Variants of a minibinder against the chaperone LpfB

The binder covered a surface of the Salmonella typhimurium chaperone LpfB formed by the target's N-terminal segment and a long β-strand of alternating polar and hydrophobic residues. All structures and effects reported here are computed predictions, plausible but not verified by measurement.

Target sequence: GGVALSSTRVIYDGSRKEASLTVNNKSTTDEFLIQSWIDDANGNKKTPFIITPPLFKLSPTKNNVLRIVNTTNTLPQDRESVYWINVKAIPAKSEDAEAKNVLQIAVRTRLKLFYRPAGLKGNSMDGWNKLQFTSAGANQIKVENPSAFNLTFNKFYANGRDIEKTGMVPAKGSLNIELPAGTGKVSEVKYNIINDFGTAGDMLTQRVN

Starting 64-residue minibinder: GLLILYIRIKGGKETIFYEISAEADNRKEFYLKIYDELIEKFKDRPAALNMLRNFLLKELKEMQ

The binder's first strand paired with the long target strand through backbone hydrogen bonds, and two helices packed alongside it. The starting design served as the first lead.

Round 1 put valine in place of binder Ile4, which paired with and packed against target Arg108. The predicted effect was weaker binding, and the lead was unchanged. Valine kept both interactions, but nearby packing on target Val107 and Thr109 was lost, suggesting that the smaller side chain supported this stretch less well.

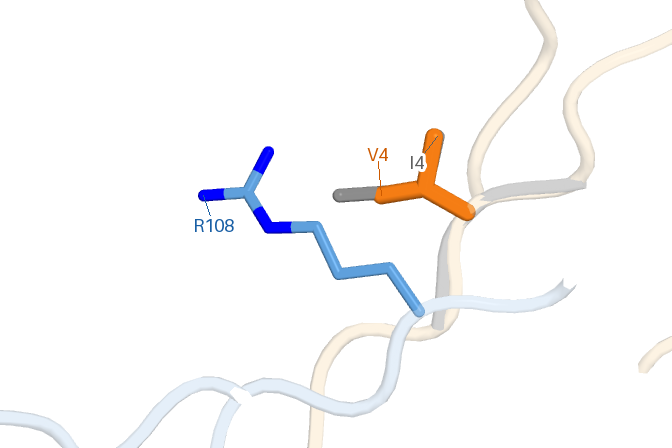
Valine (orange) in place of binder Ile4 (gray), beside target Arg108 (blue). Each close-up shows one of several predicted models, with close polar atoms joined by dashes; the text follows the consensus of the predictions, so the two can differ.

Round 2 put methionine in place of binder Gly1, which only grazed target Arg110. The mutation was predicted to benefit binding, and this variant became the current lead. Methionine packed against target Thr8, Thr109 and Leu111, probably covering nonpolar surface that glycine, with no side chain, had left open.

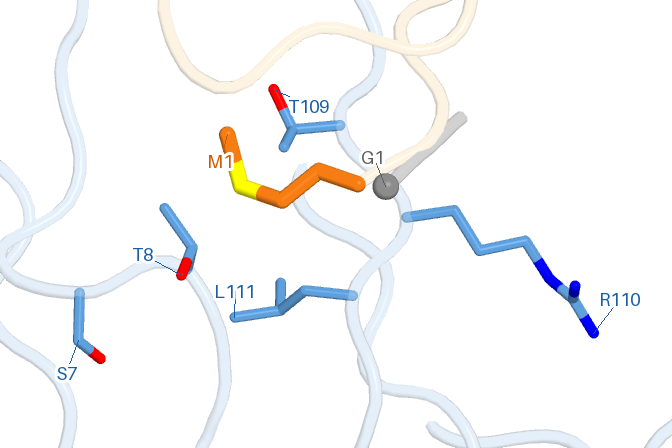
Methionine in place of binder Gly1, with target Thr8, Thr109 and Leu111.

Round 3 combined methionine in place of binder Tyr6, asparagine in place of Asp25 and isoleucine in place of Leu52. On the target, the tyrosine had contacted Lys88, Ala106 and Arg108, the aspartate Thr8, and the leucine Leu103. The variant was predicted to bind slightly more weakly than the current lead and was dropped. Methionine preserved the packing but lost tyrosine's side-chain hydrogen bond to target Arg108, and the other two positions loosened their contacts. Any of these losses could have contributed.

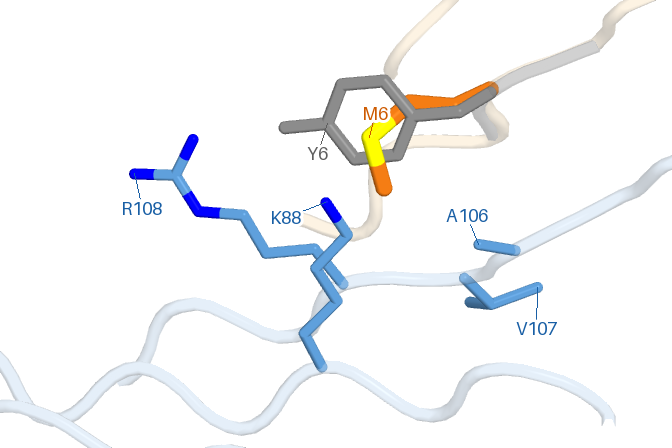
Methionine in place of binder Tyr6, with target Lys88, Ala106, Val107 and Arg108.

Round 4 introduced asparagine in place of binder Arg8, aspartate in place of Gly11, tyrosine in place of Lys58 and threonine in place of Glu59. The arginine had bonded to target Glu95 and Gln104 and the lysine to target Asp30, while the other two made little contact. Predicted binding was neither stronger nor weaker, so the lead stayed. Asparagine still hydrogen-bonded to target Gln104. The salt bridges to target Glu95 and Asp30 disappeared, so they either mattered little or were offset, perhaps by new contacts from binder Lys10.

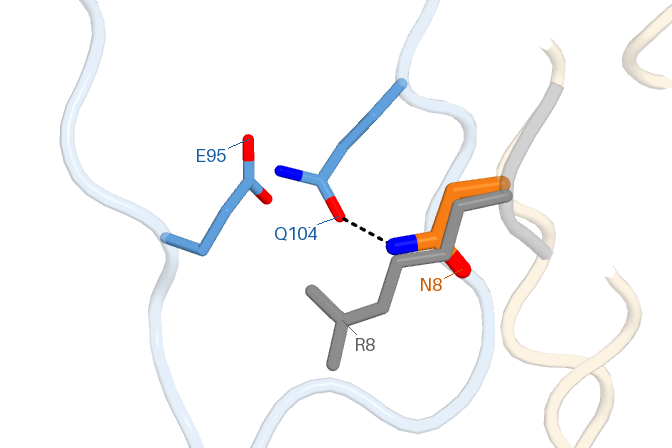
Asparagine in place of binder Arg8, with target Glu95 and Gln104.

Round 5 tested lysine in place of binder Met1, glutamine in place of Arg8, tryptophan in place of Tyr31 and tyrosine in place of Leu52. On the target, the methionine had covered Thr8, Thr109 and Leu111, the arginine had engaged Glu95 and Gln104, the tyrosine had brushed Val107, and the leucine had met Leu103. The set was predicted to be strongly detrimental to binding and was discarded. Lysine reached the same patch, glutamine kept only backbone pairing, tryptophan remained peripheral, and the new tyrosine met target Ile105 while binder Ile7 and Ile9 lost their packing. A charge on nonpolar surface and crowding around binder position 52 were plausible causes, though neither was isolated.

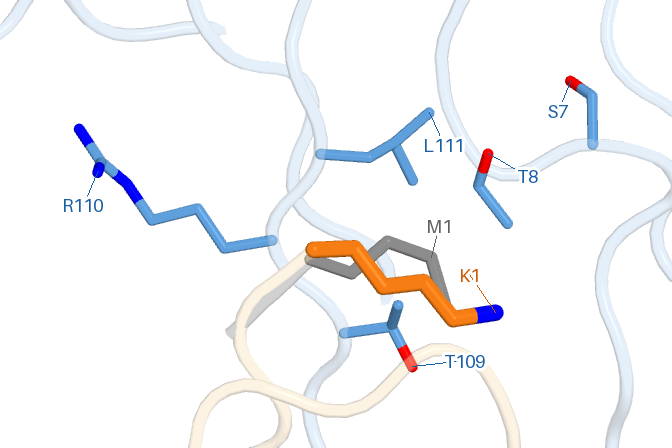
Lysine in place of binder Met1, with target Thr8, Thr109 and Leu111.

Round 6 put valine in place of binder Gly11, which lay at the fringe of target Lys100 and Asn101. The variant was expected to bind about as well as the current lead and was not kept. Valine made equally little contact, apparently finding nothing to pack against.

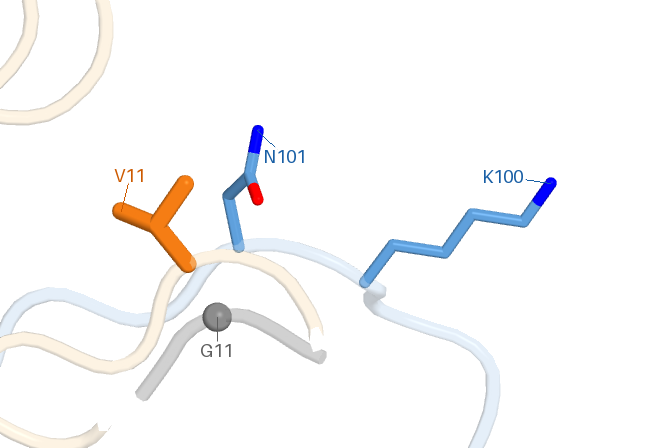
Valine in place of binder Gly11, near target Lys100 and Asn101.

Round 7 put tryptophan in place of binder Ile4, the partner of target Arg108. Predicted binding weakened, and the lead stayed. The ring kept that contact and also reached target Arg110, but helix packing on target Leu103 and Val107 was rearranged or lost. Together with the valine result, this suggested a preference for isoleucine's intermediate size.

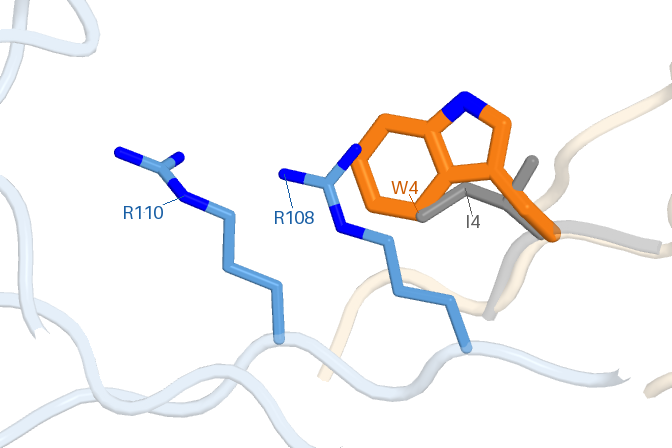
Tryptophan in place of binder Ile4, with target Arg108 and Arg110.

Round 8 combined leucine in place of binder Ile7, valine in place of Gly11, isoleucine in place of Thr15 and leucine in place of Arg27. Binder Ile7 had touched target Ile105, and the arginine target Gly2, Val3 and Val107; the others had little or no contact. The set was predicted to be of slight benefit to binding and became the current lead. Binder Leu7 still met target Ile105, while binder Leu27 kept the packing on target Gly2 and Val107 but lost Val3. Binder Gly12 gained hydrogen bonds to target Lys100 and Asn101. This longer pairing may have helped, but no single mutation could be credited.

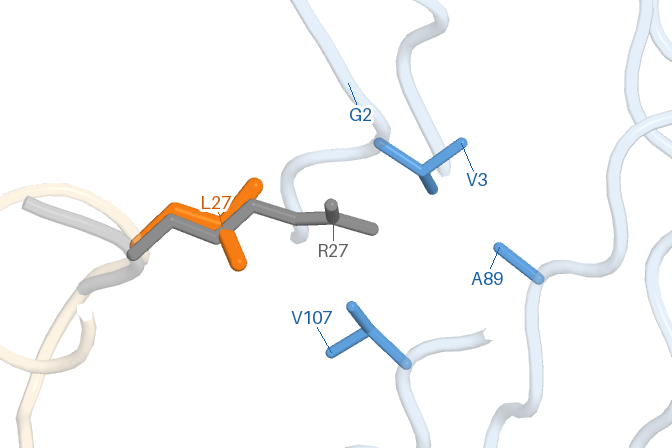
Leucine in place of binder Arg27, with target Gly2, Val3, Ala89 and Val107.

Round 9 introduced methionine in place of binder Leu5, isoleucine in place of Ala47 and isoleucine in place of Leu52. The first had only skimmed target Ile105 through Val107 and the second target Asn101, while the third rested on target Leu103. The variant was predicted to bind slightly more tightly and became the current lead. Methionine now packed against target Ile105 and binder Ile47 against target Asn101, while binder Ile52 retained the old contact. Longer reach at the first two positions may have outweighed packing lost by binder Leu7 and Ile9.

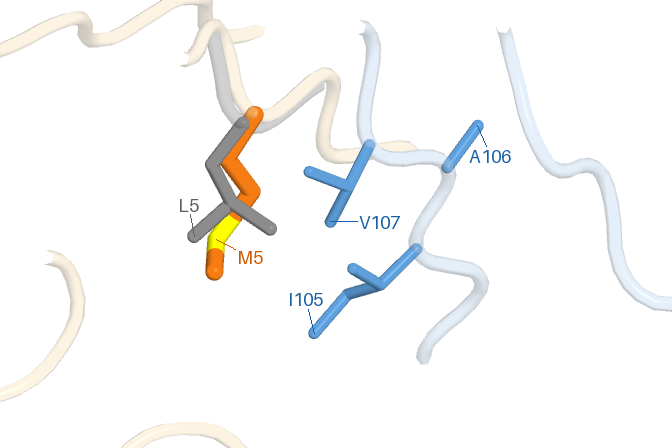
Methionine in place of binder Leu5, with target Ile105, Ala106 and Val107.

Round 10 put arginine in place of binder Lys61, which had no lasting contact with the target. Predicted binding was essentially unchanged, and the lead stayed. Arginine likewise sat clear of the target and preserved the charge, which probably explained the result.

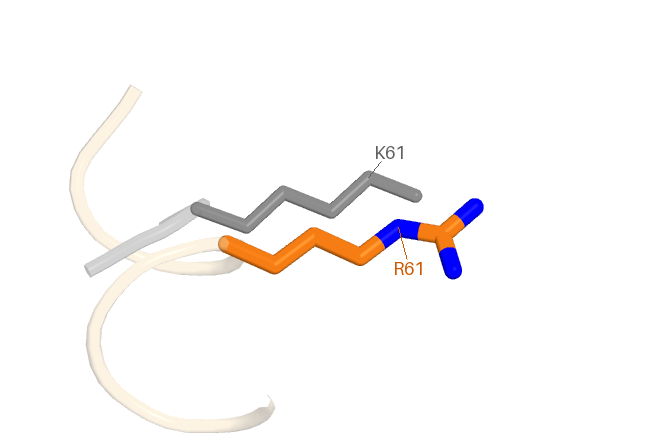
Arginine in place of binder Lys61, with no target residue close enough to show.

Round 11 put glutamine in place of binder Gly12, whose backbone hydrogen-bonded to target Lys100 and Asn101. The mutation was predicted to be neutral for binding and was not kept. Both bonds persisted, presumably because neither required a side chain.

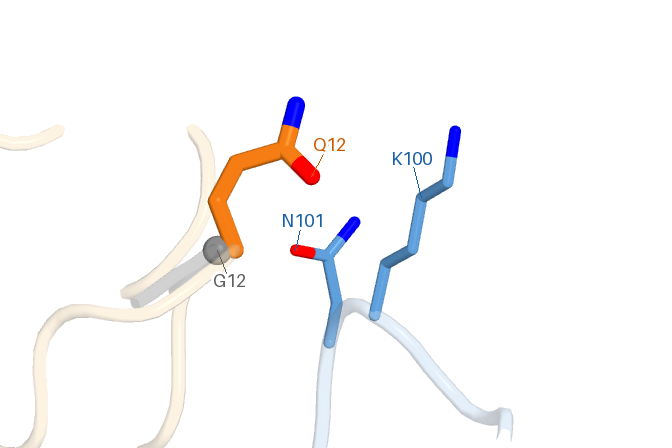
Glutamine in place of binder Gly12, with target Lys100 and Asn101.

Round 12 put tryptophan in place of binder Lys10, which paired with and lay against target Val102 and hydrogen-bonded to the backbone of target Ala99. The variant and the current lead were computed to bind about equally, so the lead remained. Tryptophan kept the contacts with target Val102 but not the bond to Ala99, which therefore seemed dispensable.

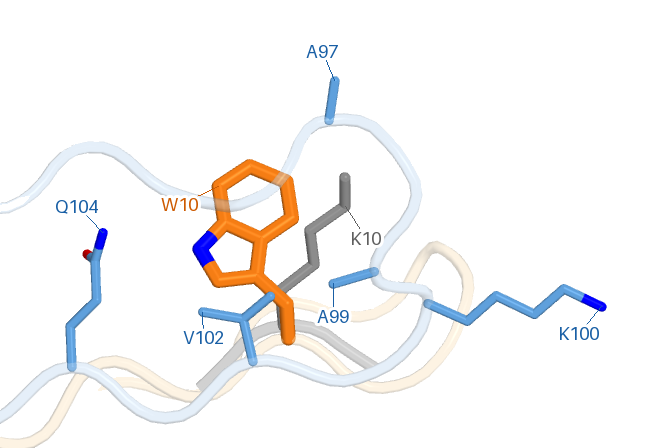
Tryptophan in place of binder Lys10, with target Ala99, Val102 and Gln104.

Round 13 put tyrosine in place of binder Arg8, which held target Gln104 through both backbone and side chain. Modelled binding became neither stronger nor weaker, and the lead stayed. Tyrosine lost the side-chain hydrogen bond but kept the backbone pairing and lay across target Val102 and Gln104, suggesting a tolerant position.

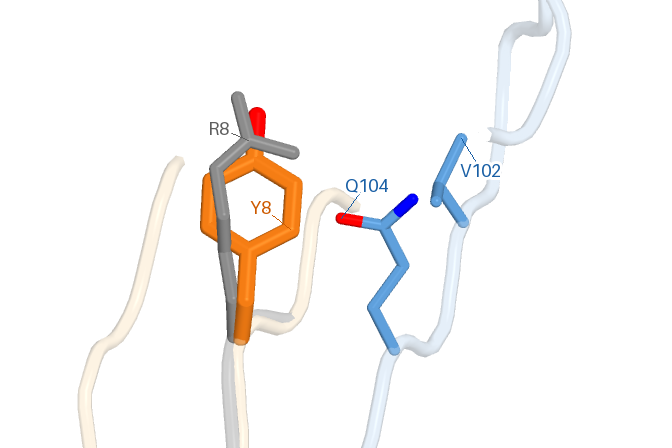
Tyrosine in place of binder Arg8, with target Val102 and Gln104.

Round 14 put leucine in place of the same binder Arg8, opposite target Gln104. This was expected to be neutral for binding and was not carried forward. Only the backbone pairing survived, implying that side-chain contacts here added little.

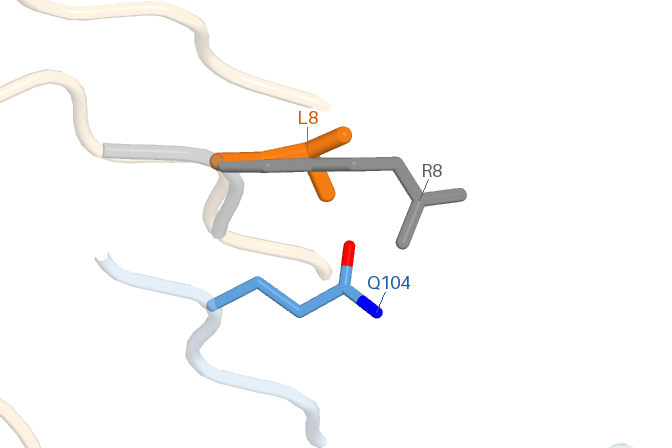
Leucine in place of binder Arg8, beside target Gln104.

Round 15 put valine in place of binder Phe30, a first-helix residue in marginal contact with target Val107. The variant was predicted to bind more weakly than the current lead and was dropped. Valine made no stable contact, binder Met1 and Leu3 lost their packing on target Thr109, and binder Tyr6 lost its hydrogen bond to target Arg108. The ring may have braced the binding strand from within the binder.

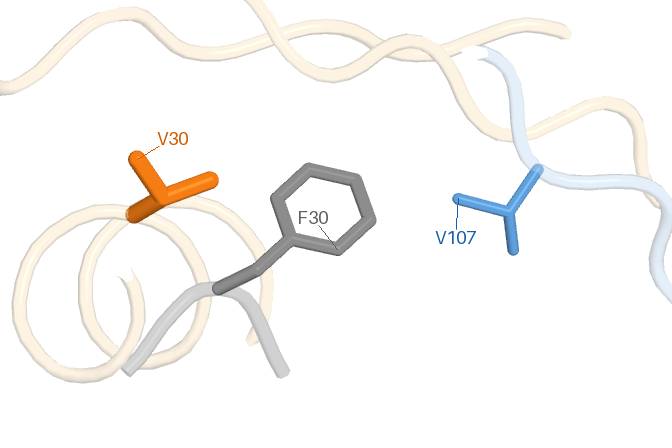
Valine in place of binder Phe30, with target Val107.

Round 16 combined glutamate in place of binder Lys41, tyrosine in place of Phe55 and arginine in place of Lys61. Only the phenylalanine had engaged the target, at Leu103 and Ile105. The predicted effect on binding was negligible, and the lead stayed. Tyrosine covered the same two residues, suggesting that either ring suited the site, and the charged positions remained outside the interface.

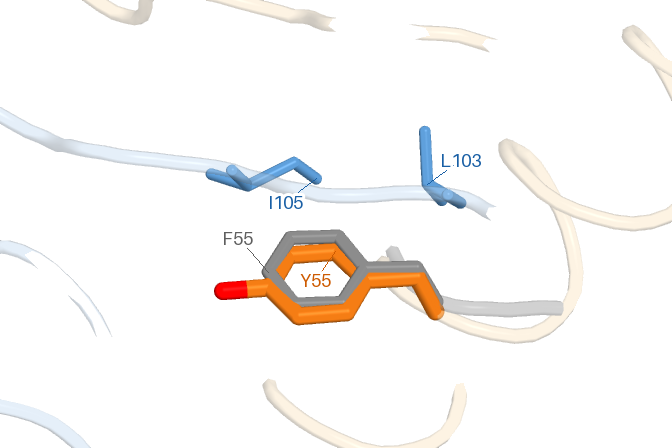
Tyrosine in place of binder Phe55, with target Leu103 and Ile105.

The best design overall was the lead from round 9, whose predicted binding was far better than that of the start and whose interface was modelled with confidence. It carried Met1 from round 2; Leu7, Val11, Ile15 and Leu27 from round 8; and Met5, Ile47 and Ile52 from round 9.

Final sequence: MLLIMYLRIKVGKEIIFYEISAEADNLKEFYLKIYDELIEKFKDRPIALNMIRNFLLKELKEMQ

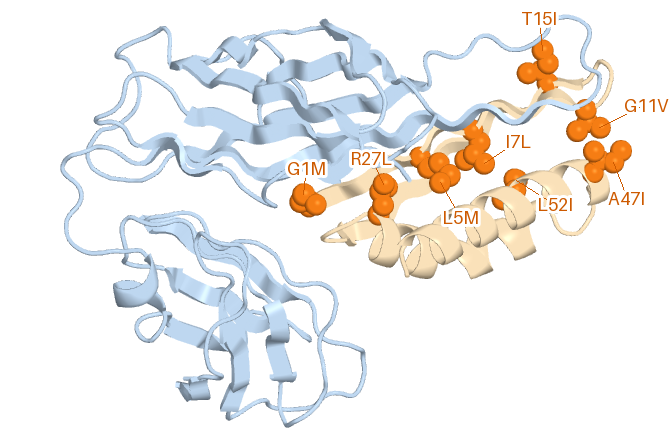
The final complex, with the target pale blue, the binder pale orange and side chains that differ from the start as orange spheres.

The predictions favored a binder strand whose even positions, 2 through 12, paired with the target backbone from Arg110 to Lys100, supported by hydrophobic packing. The clearest gain came from methionine at binder position 1, against target Thr8, Thr109 and Leu111. Isoleucine suited binder position 4 and, less certainly, tyrosine position 6, both beside target Arg108. Binder Met5, Leu27, Ile47, Met51, Ile52 and an aromatic ring at position 55 together covered target Asn101, Leu103, Ile105 and Val107. Binder positions 8, 10, 11, 12 and 61 tolerated the substitutions tried singly. The predictions argued against shrinking or greatly enlarging binder Ile4 and against trading the Phe30 ring for a small side chain. Lysine at binder position 1 and tyrosine at position 52 also warranted caution, although they were tested only within one combined variant.